# Substitutions in a minibinder against an Activator of Hsp90 ATPase homologue 1/2-like protein

The target is an Activator of Hsp90 ATPase homologue 1/2-like C-terminal domain-containing protein from Chloroflexota.

Target sequence: MEFEISDLFPVPPQVVYDTWLDSEGHAAITGSPATASADVGGEFTAHGVYINGKTLELIPGKLIRQSWRTQQFADSDPDSELKITLEAEGTGTRLTLKHTNLTGDGSHYKTGWVEHYFEPMKAHFQK

Starting binder sequence: QELTKEERRRLISEMYRIIYLLNEEEEERRRRGERGPGPAQRYARRTLSQYSEAQLRVLRDFFGADLILRILRRAGAEEQIEILERLAQ

Modelled complex:
Amino acid sequence: MEFEISDLFPVPPQVVYDTWLDSEGHAAITGSPATASADVGGEFTAHGVYINGKTLELIPGKLIRQSWRTQQFADSDPDSELKITLEAEGTGTRLTLKHTNLTGDGSHYKTGWVEHYFEPMKAHFQK
Amino acid sequence: QELTKEERRRLISEMYRIIYLLNEEEEERRRRGERGPGPAQRYARRTLSQYSEAQLRVLRDFFGADLILRILRRAGAEEQIEILERLAQ
Repeated sequence: MEFEISDLFPVPPQVVYDTWLDSEGHAAITGSPATASADVGGEFTAHGVYINGKTLELIPGKLIRQSWRTQQFADSDPDSELKITLEAEGTGTRLTLKHTNLTGDGSHYKTGWVEHYFEPMKAHFQK
Repeated sequence: QELTKEERRRLISEMYRIIYLLNEEEEERRRRGERGPGPAQRYARRTLSQYSEAQLRVLRDFFGADLILRILRRAGAEEQIEILERLAQ
């Protein structure tokens, strides 16, 4: 399964990029503990340890591509892939999130991205 | 008895926190060779033991039954384990 969602955030692309890849920044936008780094090959955790993965590709202020799994994944399930692109739109950022290689029905993850990432991110960046 | 969008969001966020706290405590206790329940397990047990059937359905649907059962067992929320197992039948 795969899906794509998009939203507009009222800060420049580099701000979104840096926040996503910073442990304290990622935690601030979600309201949950996180570990992150701005390094290809770096491991991350989000929403505590529920989400984990590895950074596969970075283009500063433009692209974050990561492997992605949760504690709901079976041991035999392959990692899914998260592709985030960031484009300037007005004075803000158009964030496009594409989630691919999900085993089975992953529609609840789409809901989770909206409710536990995009919504709190909008609130966070509008401060 | 359906939860509101906000109630669902808060419930899911609370589960993220419980998963985190239990994992951290299990890691530390394994390193130190400690036995018996710790503060995180007691917090999780107290919190999860208050969950209704409606809340357990939301958690099952979002996190999957297997993960939620594992968490309930780690916390010792026995009534909630029984409720969730009945929902799975």

All structures and binding effects described here are computed predictions rather than experimental measurements.

## Round 1: Ile19Leu

Ile19Leu, in the binder's first helix, is predicted to improve binding. Isoleucine only grazes the target's Val49, Tyr50 and Gln71, whereas leucine packs against them. The two side chains are the same size, but leucine branches farther from the backbone, which probably suits both the helix and the shape of this patch. This variant becomes the best design so far.

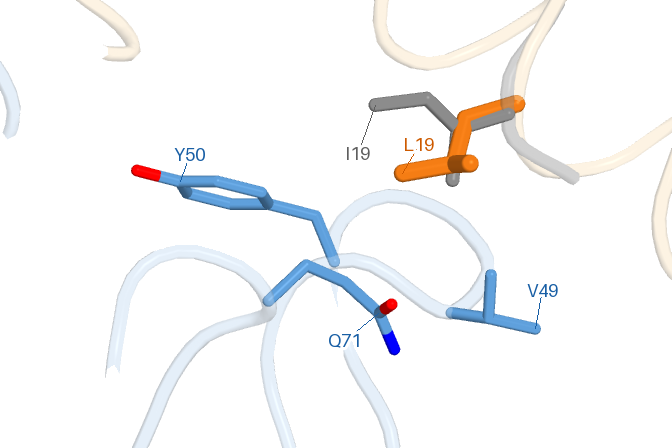
Ile19Leu, with the old side chain in gray, the new one in orange, and target residues Val49, Tyr50 and Gln71 in blue. The close-ups each come from a single predicted structure, whose polar contacts are dashed; only those that persist from model to model count as bonds in the text.

## Round 2: Leu19Trp

With Leu19Trp at the same position, predicted affinity decreases. Tryptophan still rests on the target's Val49 but gives up Tyr50 and Gln71, and the binder's Arg70 loses its hydrogen bond to the Gln71 backbone. The broad, rigid indole apparently cannot settle where leucine does, so Leu19 stays.

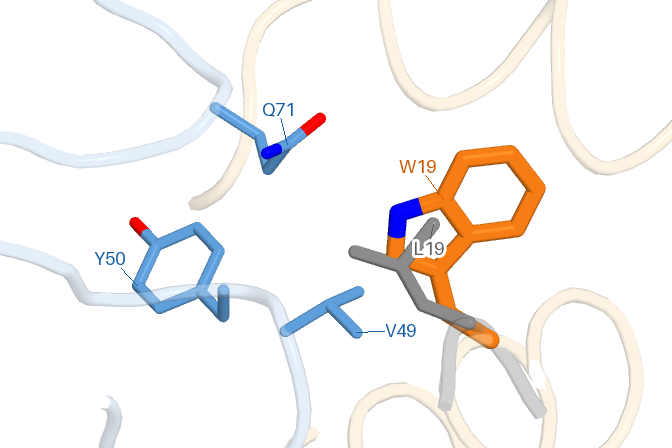
Leu19Trp beside the target's Val49, Tyr50 and Gln71.

## Round 3: Arg8Lys and Asp61Asn

Arg8Lys in helix 1, paired with Asp61Asn in helix 3, comes out behind in the prediction. Beforehand, Arg8 forms a salt bridge with the target's Glu115, and Asp61 just brushes the target's His108. The variant cannot be placed reliably, so its contacts are unknown. Lysine keeps the charge but may lack arginine's reach, though either substitution could be responsible. Both are dropped.

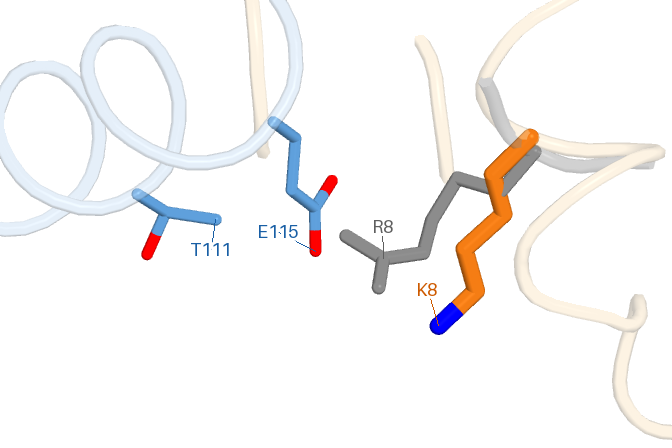
Arg8Lys with target residues Thr111 and Glu115.

## Round 4: Tyr20Gly

Tyr20Gly, in helix 1, is predicted to impair binding. The tyrosine lies against the target's Pro33 and Gly48, and without it the model finds no dependable binding arrangement. Glycine removes the side chain and also tends to destabilize helices, and either effect could explain the loss. The substitution is not kept.

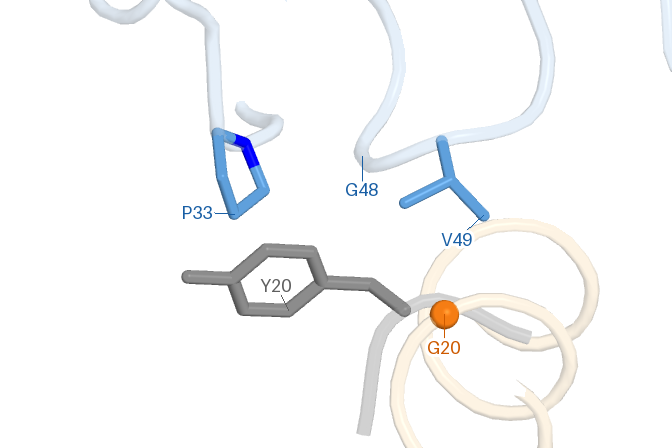
Tyr20Gly near the target's Pro33, Gly48 and Val49.

## Round 5: Arg30Ala and Glu79Arg

Combining Arg30Ala in helix 1 with Glu79Arg in helix 5 leaves predicted affinity about the same. Neither position holds a lasting contact with the target before or after, which is probably why removing one charge and reversing another matters so little. The best design so far is unchanged.

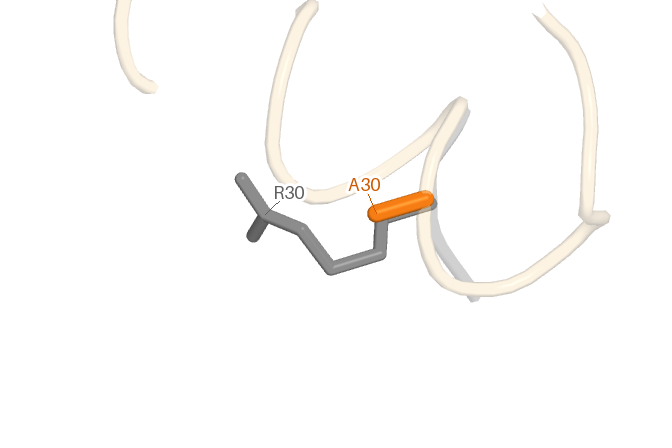
Arg30Ala, with no target residue close enough to be drawn.

## Round 6: Leu19Phe

The Leu19Phe variant is expected to be a far weaker binder. Leucine's packing on the target's Val49, Tyr50 and Gln71 gives way to a complex too uncertain to interpret. Together with the tryptophan result, this suggests that the site prefers an aliphatic side chain to a flat ring. Size alone is not the explanation, since the larger tryptophan does less harm. Leu19 is retained.

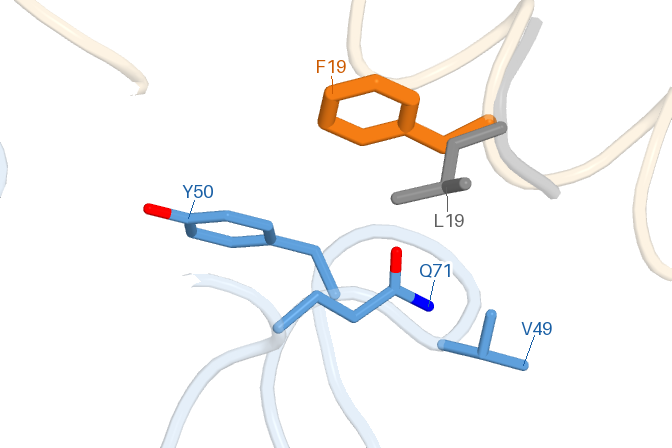
Leu19Phe with the target's Val49, Tyr50 and Gln71.

## Round 7: Ile12Val

Predicted affinity increases with Ile12Val in helix 1. Both side chains pack against the target's His116, so the contacts do not explain the gain. Valine is one carbon smaller and might fit more comfortably against the histidine ring. Val12 joins Leu19 in the best design so far.

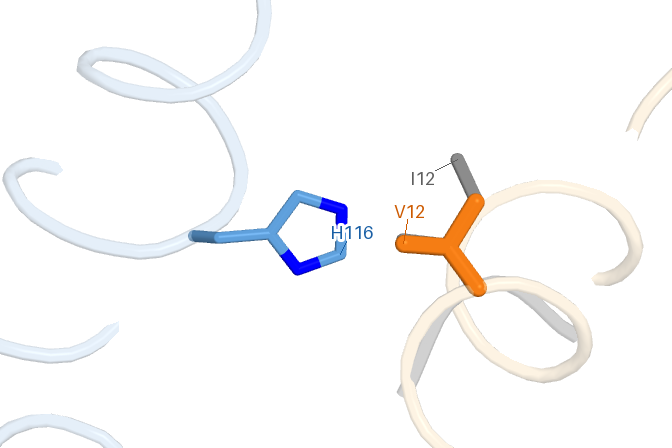
Ile12Val next to the target's His116.

## Round 8: Arg8Ala

Arg8Ala ranks lower than the best design so far. At this stage Arg8 makes only glancing contact with the target's Glu115, and alanine makes no consistent contact at all. Opposite charges attract even without a tight salt bridge, so the arginine may contribute more than its light touch suggests. It stays in place.

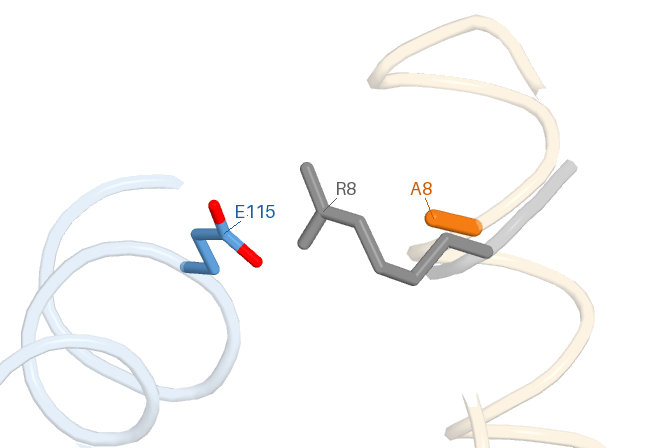
Arg8Ala and the target's Glu115.

## Round 9: Asp66Pro

Asp66Pro, in helix 4, makes no appreciable difference to predicted binding. Neither residue engages the target in a sustained way. Proline usually disrupts helices but is often tolerated near their beginning, which may be the situation here. The substitution is not carried forward.

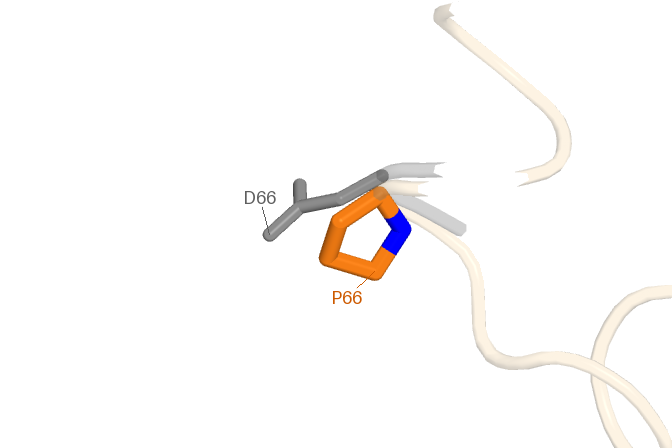
Asp66Pro, with no target residue near enough to show.

## Round 10: Leu67Pro and Arg70Lys

Leu67Pro and Arg70Lys, both in helix 4, together come out far behind in the prediction. Leu67 ordinarily packs against the target's Tyr50, Gln71 and Gln72, while Arg70 donates a hydrogen bond to the Gln71 backbone. The variant has no trustworthy placement on the target. Proline is a plausible cause, as it lacks both leucine's hydrophobic reach and a backbone NH, but neither substitution is tested alone. Both are discarded.

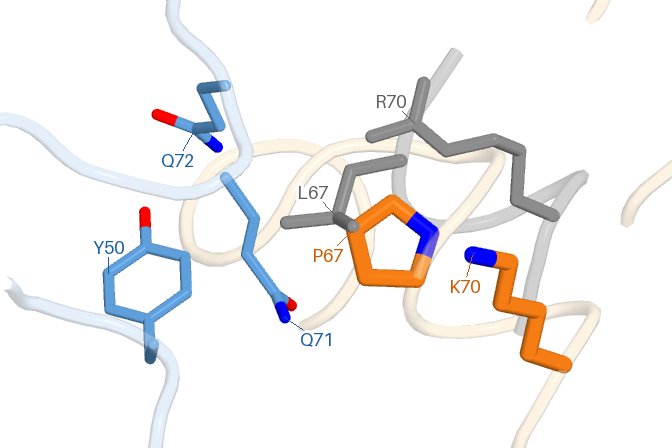
Leu67Pro and Arg70Lys with target residues Tyr50, Gln71 and Gln72.

## Round 11: Tyr20Gly and Phe62Ser

Predicted affinity decreases sharply when Tyr20Gly is combined with Phe62Ser in helix 3. In the best design so far, Tyr20 covers the target's Pro33 and Gly48, while Phe62 sits against the target's Gly112 and His116 and makes a backbone hydrogen bond to Gln72. With both rings gone, no convincing complex emerges.

Tyr20Gly alone costs less in round 4, which hints that a small polar residue at position 62 adds to the damage, although that comparison involves an earlier design. Neither substitution is kept.

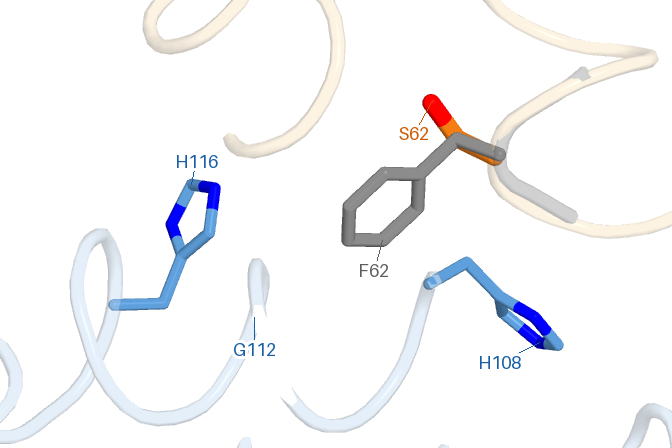
Phe62Ser, with the variant laid onto the earlier design's pose, beside the target's His108, Gly112 and His116.

## Round 12: Arg9Ala

Arg9Ala, in helix 1, ranks about level with the best design so far. Arginine leans on the target's His116, which alanine hardly reaches. That packing seems dispensable, perhaps because the binder's Val12, Tyr16 and Phe62 also meet this histidine. With nothing gained, Arg9 remains.

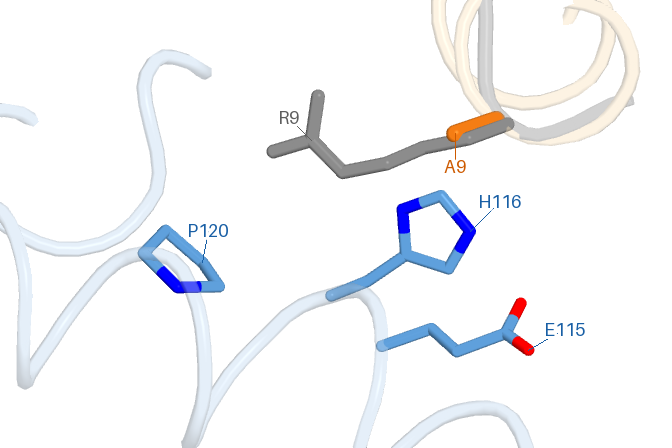
Arg9Ala near target residues Glu115, His116 and Pro120.

## Round 13: Arg70Phe

The Arg70Phe variant is expected to bind about as well as the best design so far. The hydrogen bond to the backbone of the target's Gln71 disappears, and phenylalanine finds no lasting contact to replace it. The bond therefore appears to be worth little, which also points toward proline as the likelier problem in round 10. The design keeps Arg70.

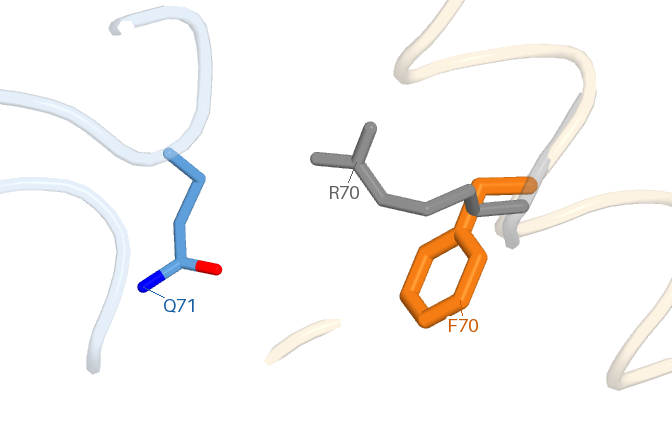
Arg70Phe beside the target's Gln71.

## Round 14: Phe62Val

Phe62Val is predicted to impair binding severely. Valine preserves the backbone hydrogen bond to the target's Gln72 and adds one to His108, but the packing on Gly112 and His116 is lost. Glycine leaves room on a helix surface for a large ring to lie close, and valine is probably too short to fill that space. The same reasoning fits serine in round 11. Phe62 stays.

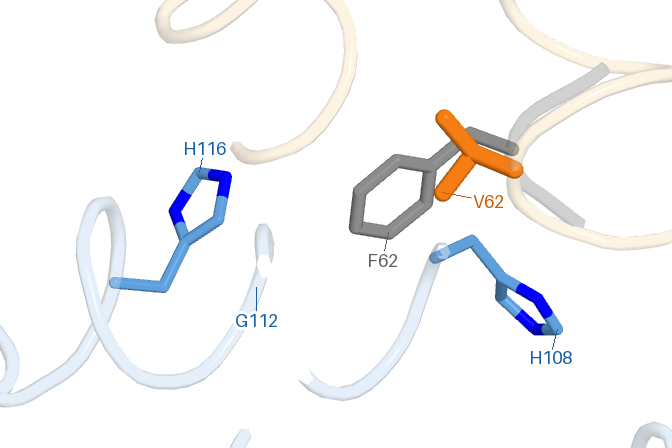
Phe62Val with the target's His108, Gly112 and His116.

## Round 15: Asn23His

Asn23His, in helix 1, comes out ahead in the prediction. Both residues pack against the target's Val49, but the imidazole ring may offer that nonpolar side chain a broader surface than the amide does. Meanwhile, the binder's Leu19 loses its packing on Val49 and Gln71, so the contacts give no clear account of the gain. His23 is carried forward with Val12 and Leu19.

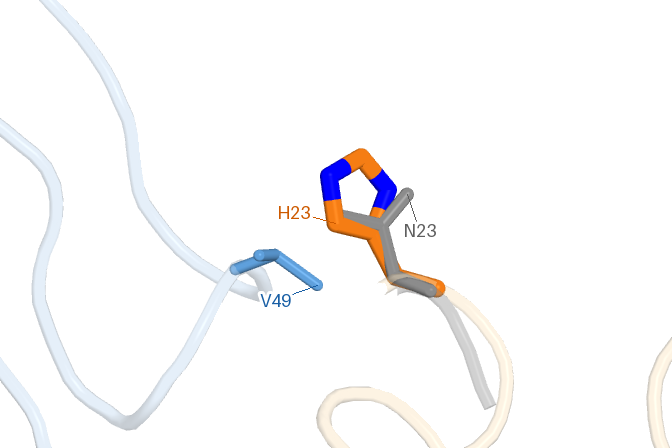
Asn23His next to the target's Val49.

## Round 16: Glu27Gln

Predicted binding is essentially unchanged by Glu27Gln, farther along helix 1. The substitution removes a negative charge while preserving shape, and neither side chain stays in touch with the target. The position seems to lie beyond the binding surface, and Glu27 is left as it is.

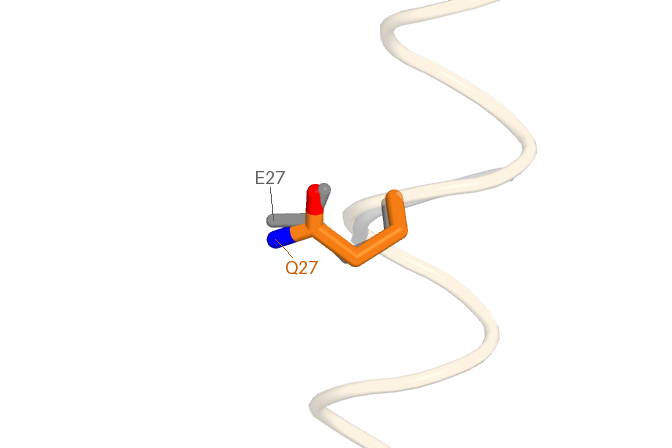
Glu27Gln, with no target residue within drawing distance.

## Round 17: Tyr16Met and Asp61Gly

Tyr16Met in helix 1 and Asp61Gly in helix 3 together come out about even in the prediction. Methionine packs against the target's His47, Tyr50 and His116 just as tyrosine does, and position 61 still only skims the target's His108. The binder's Leu19 also regains its packing on Val49 and Gln71. Unless opposing effects cancel, neither the ring at 16 nor the charge at 61 looks essential. The pair is not adopted.

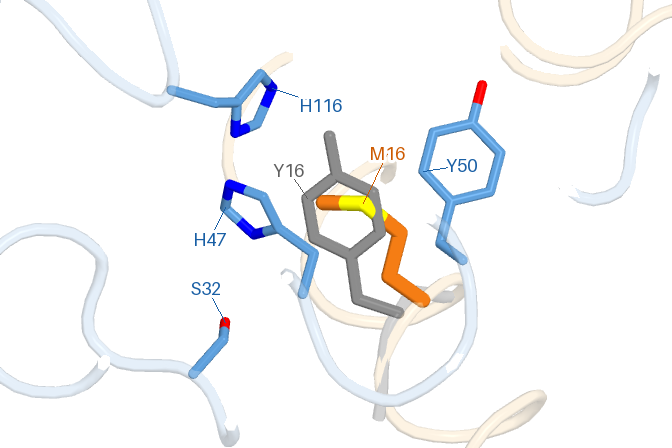
Tyr16Met among target residues Ser32, His47, Tyr50 and His116.

## Round 18: Tyr16Val and Tyr20Asp

With Tyr16Val and Tyr20Asp, a turn apart on helix 1, the design is expected to be a stronger binder. Val16 keeps tyrosine's contact with the target's His47, leaves Tyr50 and His116, and picks up Ser32. Asp20 gives up the target's Pro33, stays against Gly48 and gains a hydrogen bond to the Val49 backbone. A carboxylate is well suited to accepting such a bond from an exposed loop NH.

Elsewhere, the binder's Phe62 leaves the target's Gly112, packs against His47 and Tyr50, and forms a backbone hydrogen bond to Tyr50. The binder's Lys5 and Arg9 lose their packing on the target's Glu115 and His116, respectively.

One reading is that the smaller residue at 16 makes room for Phe62 while Asp20 secures the loop. Neither substitution is tested alone, so the credit belongs to the pair, and both are kept.

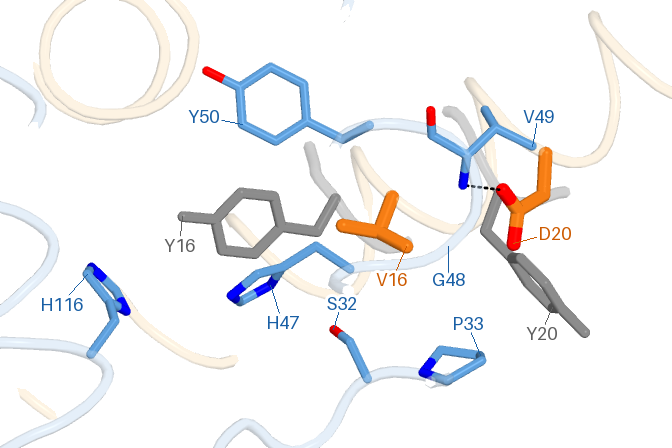
Tyr16Val and Tyr20Asp with the target's Ser32, Pro33, His47, Gly48, Val49, Tyr50 and His116.

## The final design: Ile12Val, Tyr16Val, Ile19Leu, Tyr20Asp and Asn23His

The design from round 18 is the best overall. It ranks far higher than the starting binder, and its interface is predicted with confidence.

Final binder sequence: QELTKEERRRLVSEMVRILDLLHEEEEERRRRGERGPGPAQRYARRTLSQYSEAQLRVLRDFFGADLILRILRRAGAEEQIEILERLAQ

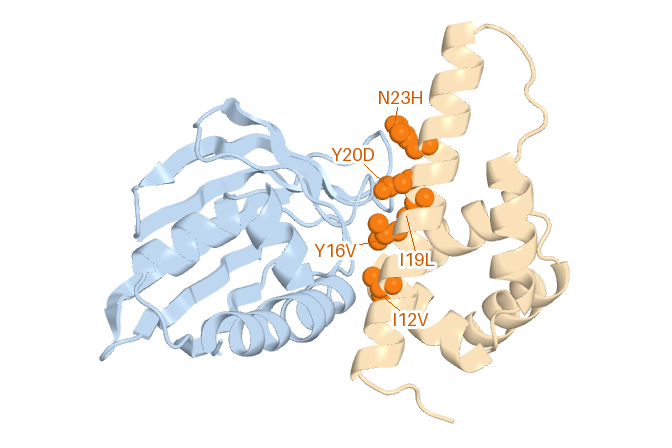
The whole final complex, with the target in pale blue, the binder in pale orange, and side chains that differ from the start as orange spheres.

## What this target wants from a binder

The predictions favor a close fit around the target's loop from His47 to Tyr50. The binder's Leu19, Phe62, Phe63 and Leu67 gather around Tyr50, with Phe62 also reaching the target's His47 and His116, and Leu67 reaching Gln71 and Gln72. Among the residues tried, the preferred ones are a large aromatic at 62, leucine at 19 and 67, and histidine at 23 against the target's Val49. Compact valine at 16 and hydrogen-bonding aspartate at 20 are favored as a pair. Nearby, the binder's Ser13, which is never varied, hydrogen bonds to the target's Gly31 backbone and to Ser32.

Along the target's helix, the models favor valine at binder position 12 against His116, with positive side chains facing the glutamates. In the final complex the binder's Arg8 pairs with Glu115, and its Lys5 and Arg9 pair with Glu119. Arg8 has the clearest support, since alanine is tolerated at position 9 in an earlier design and Lys5 is untested.

The predictions argue against aromatic rings at binder position 19, small side chains at 62, glycine at 20, alanine at 8 and probably proline at 67. The substitutions tried at 27, 30, 66, 70 and 79 change little. The predicted gains all come from adjusting the shape and chemistry of residues that already face the target.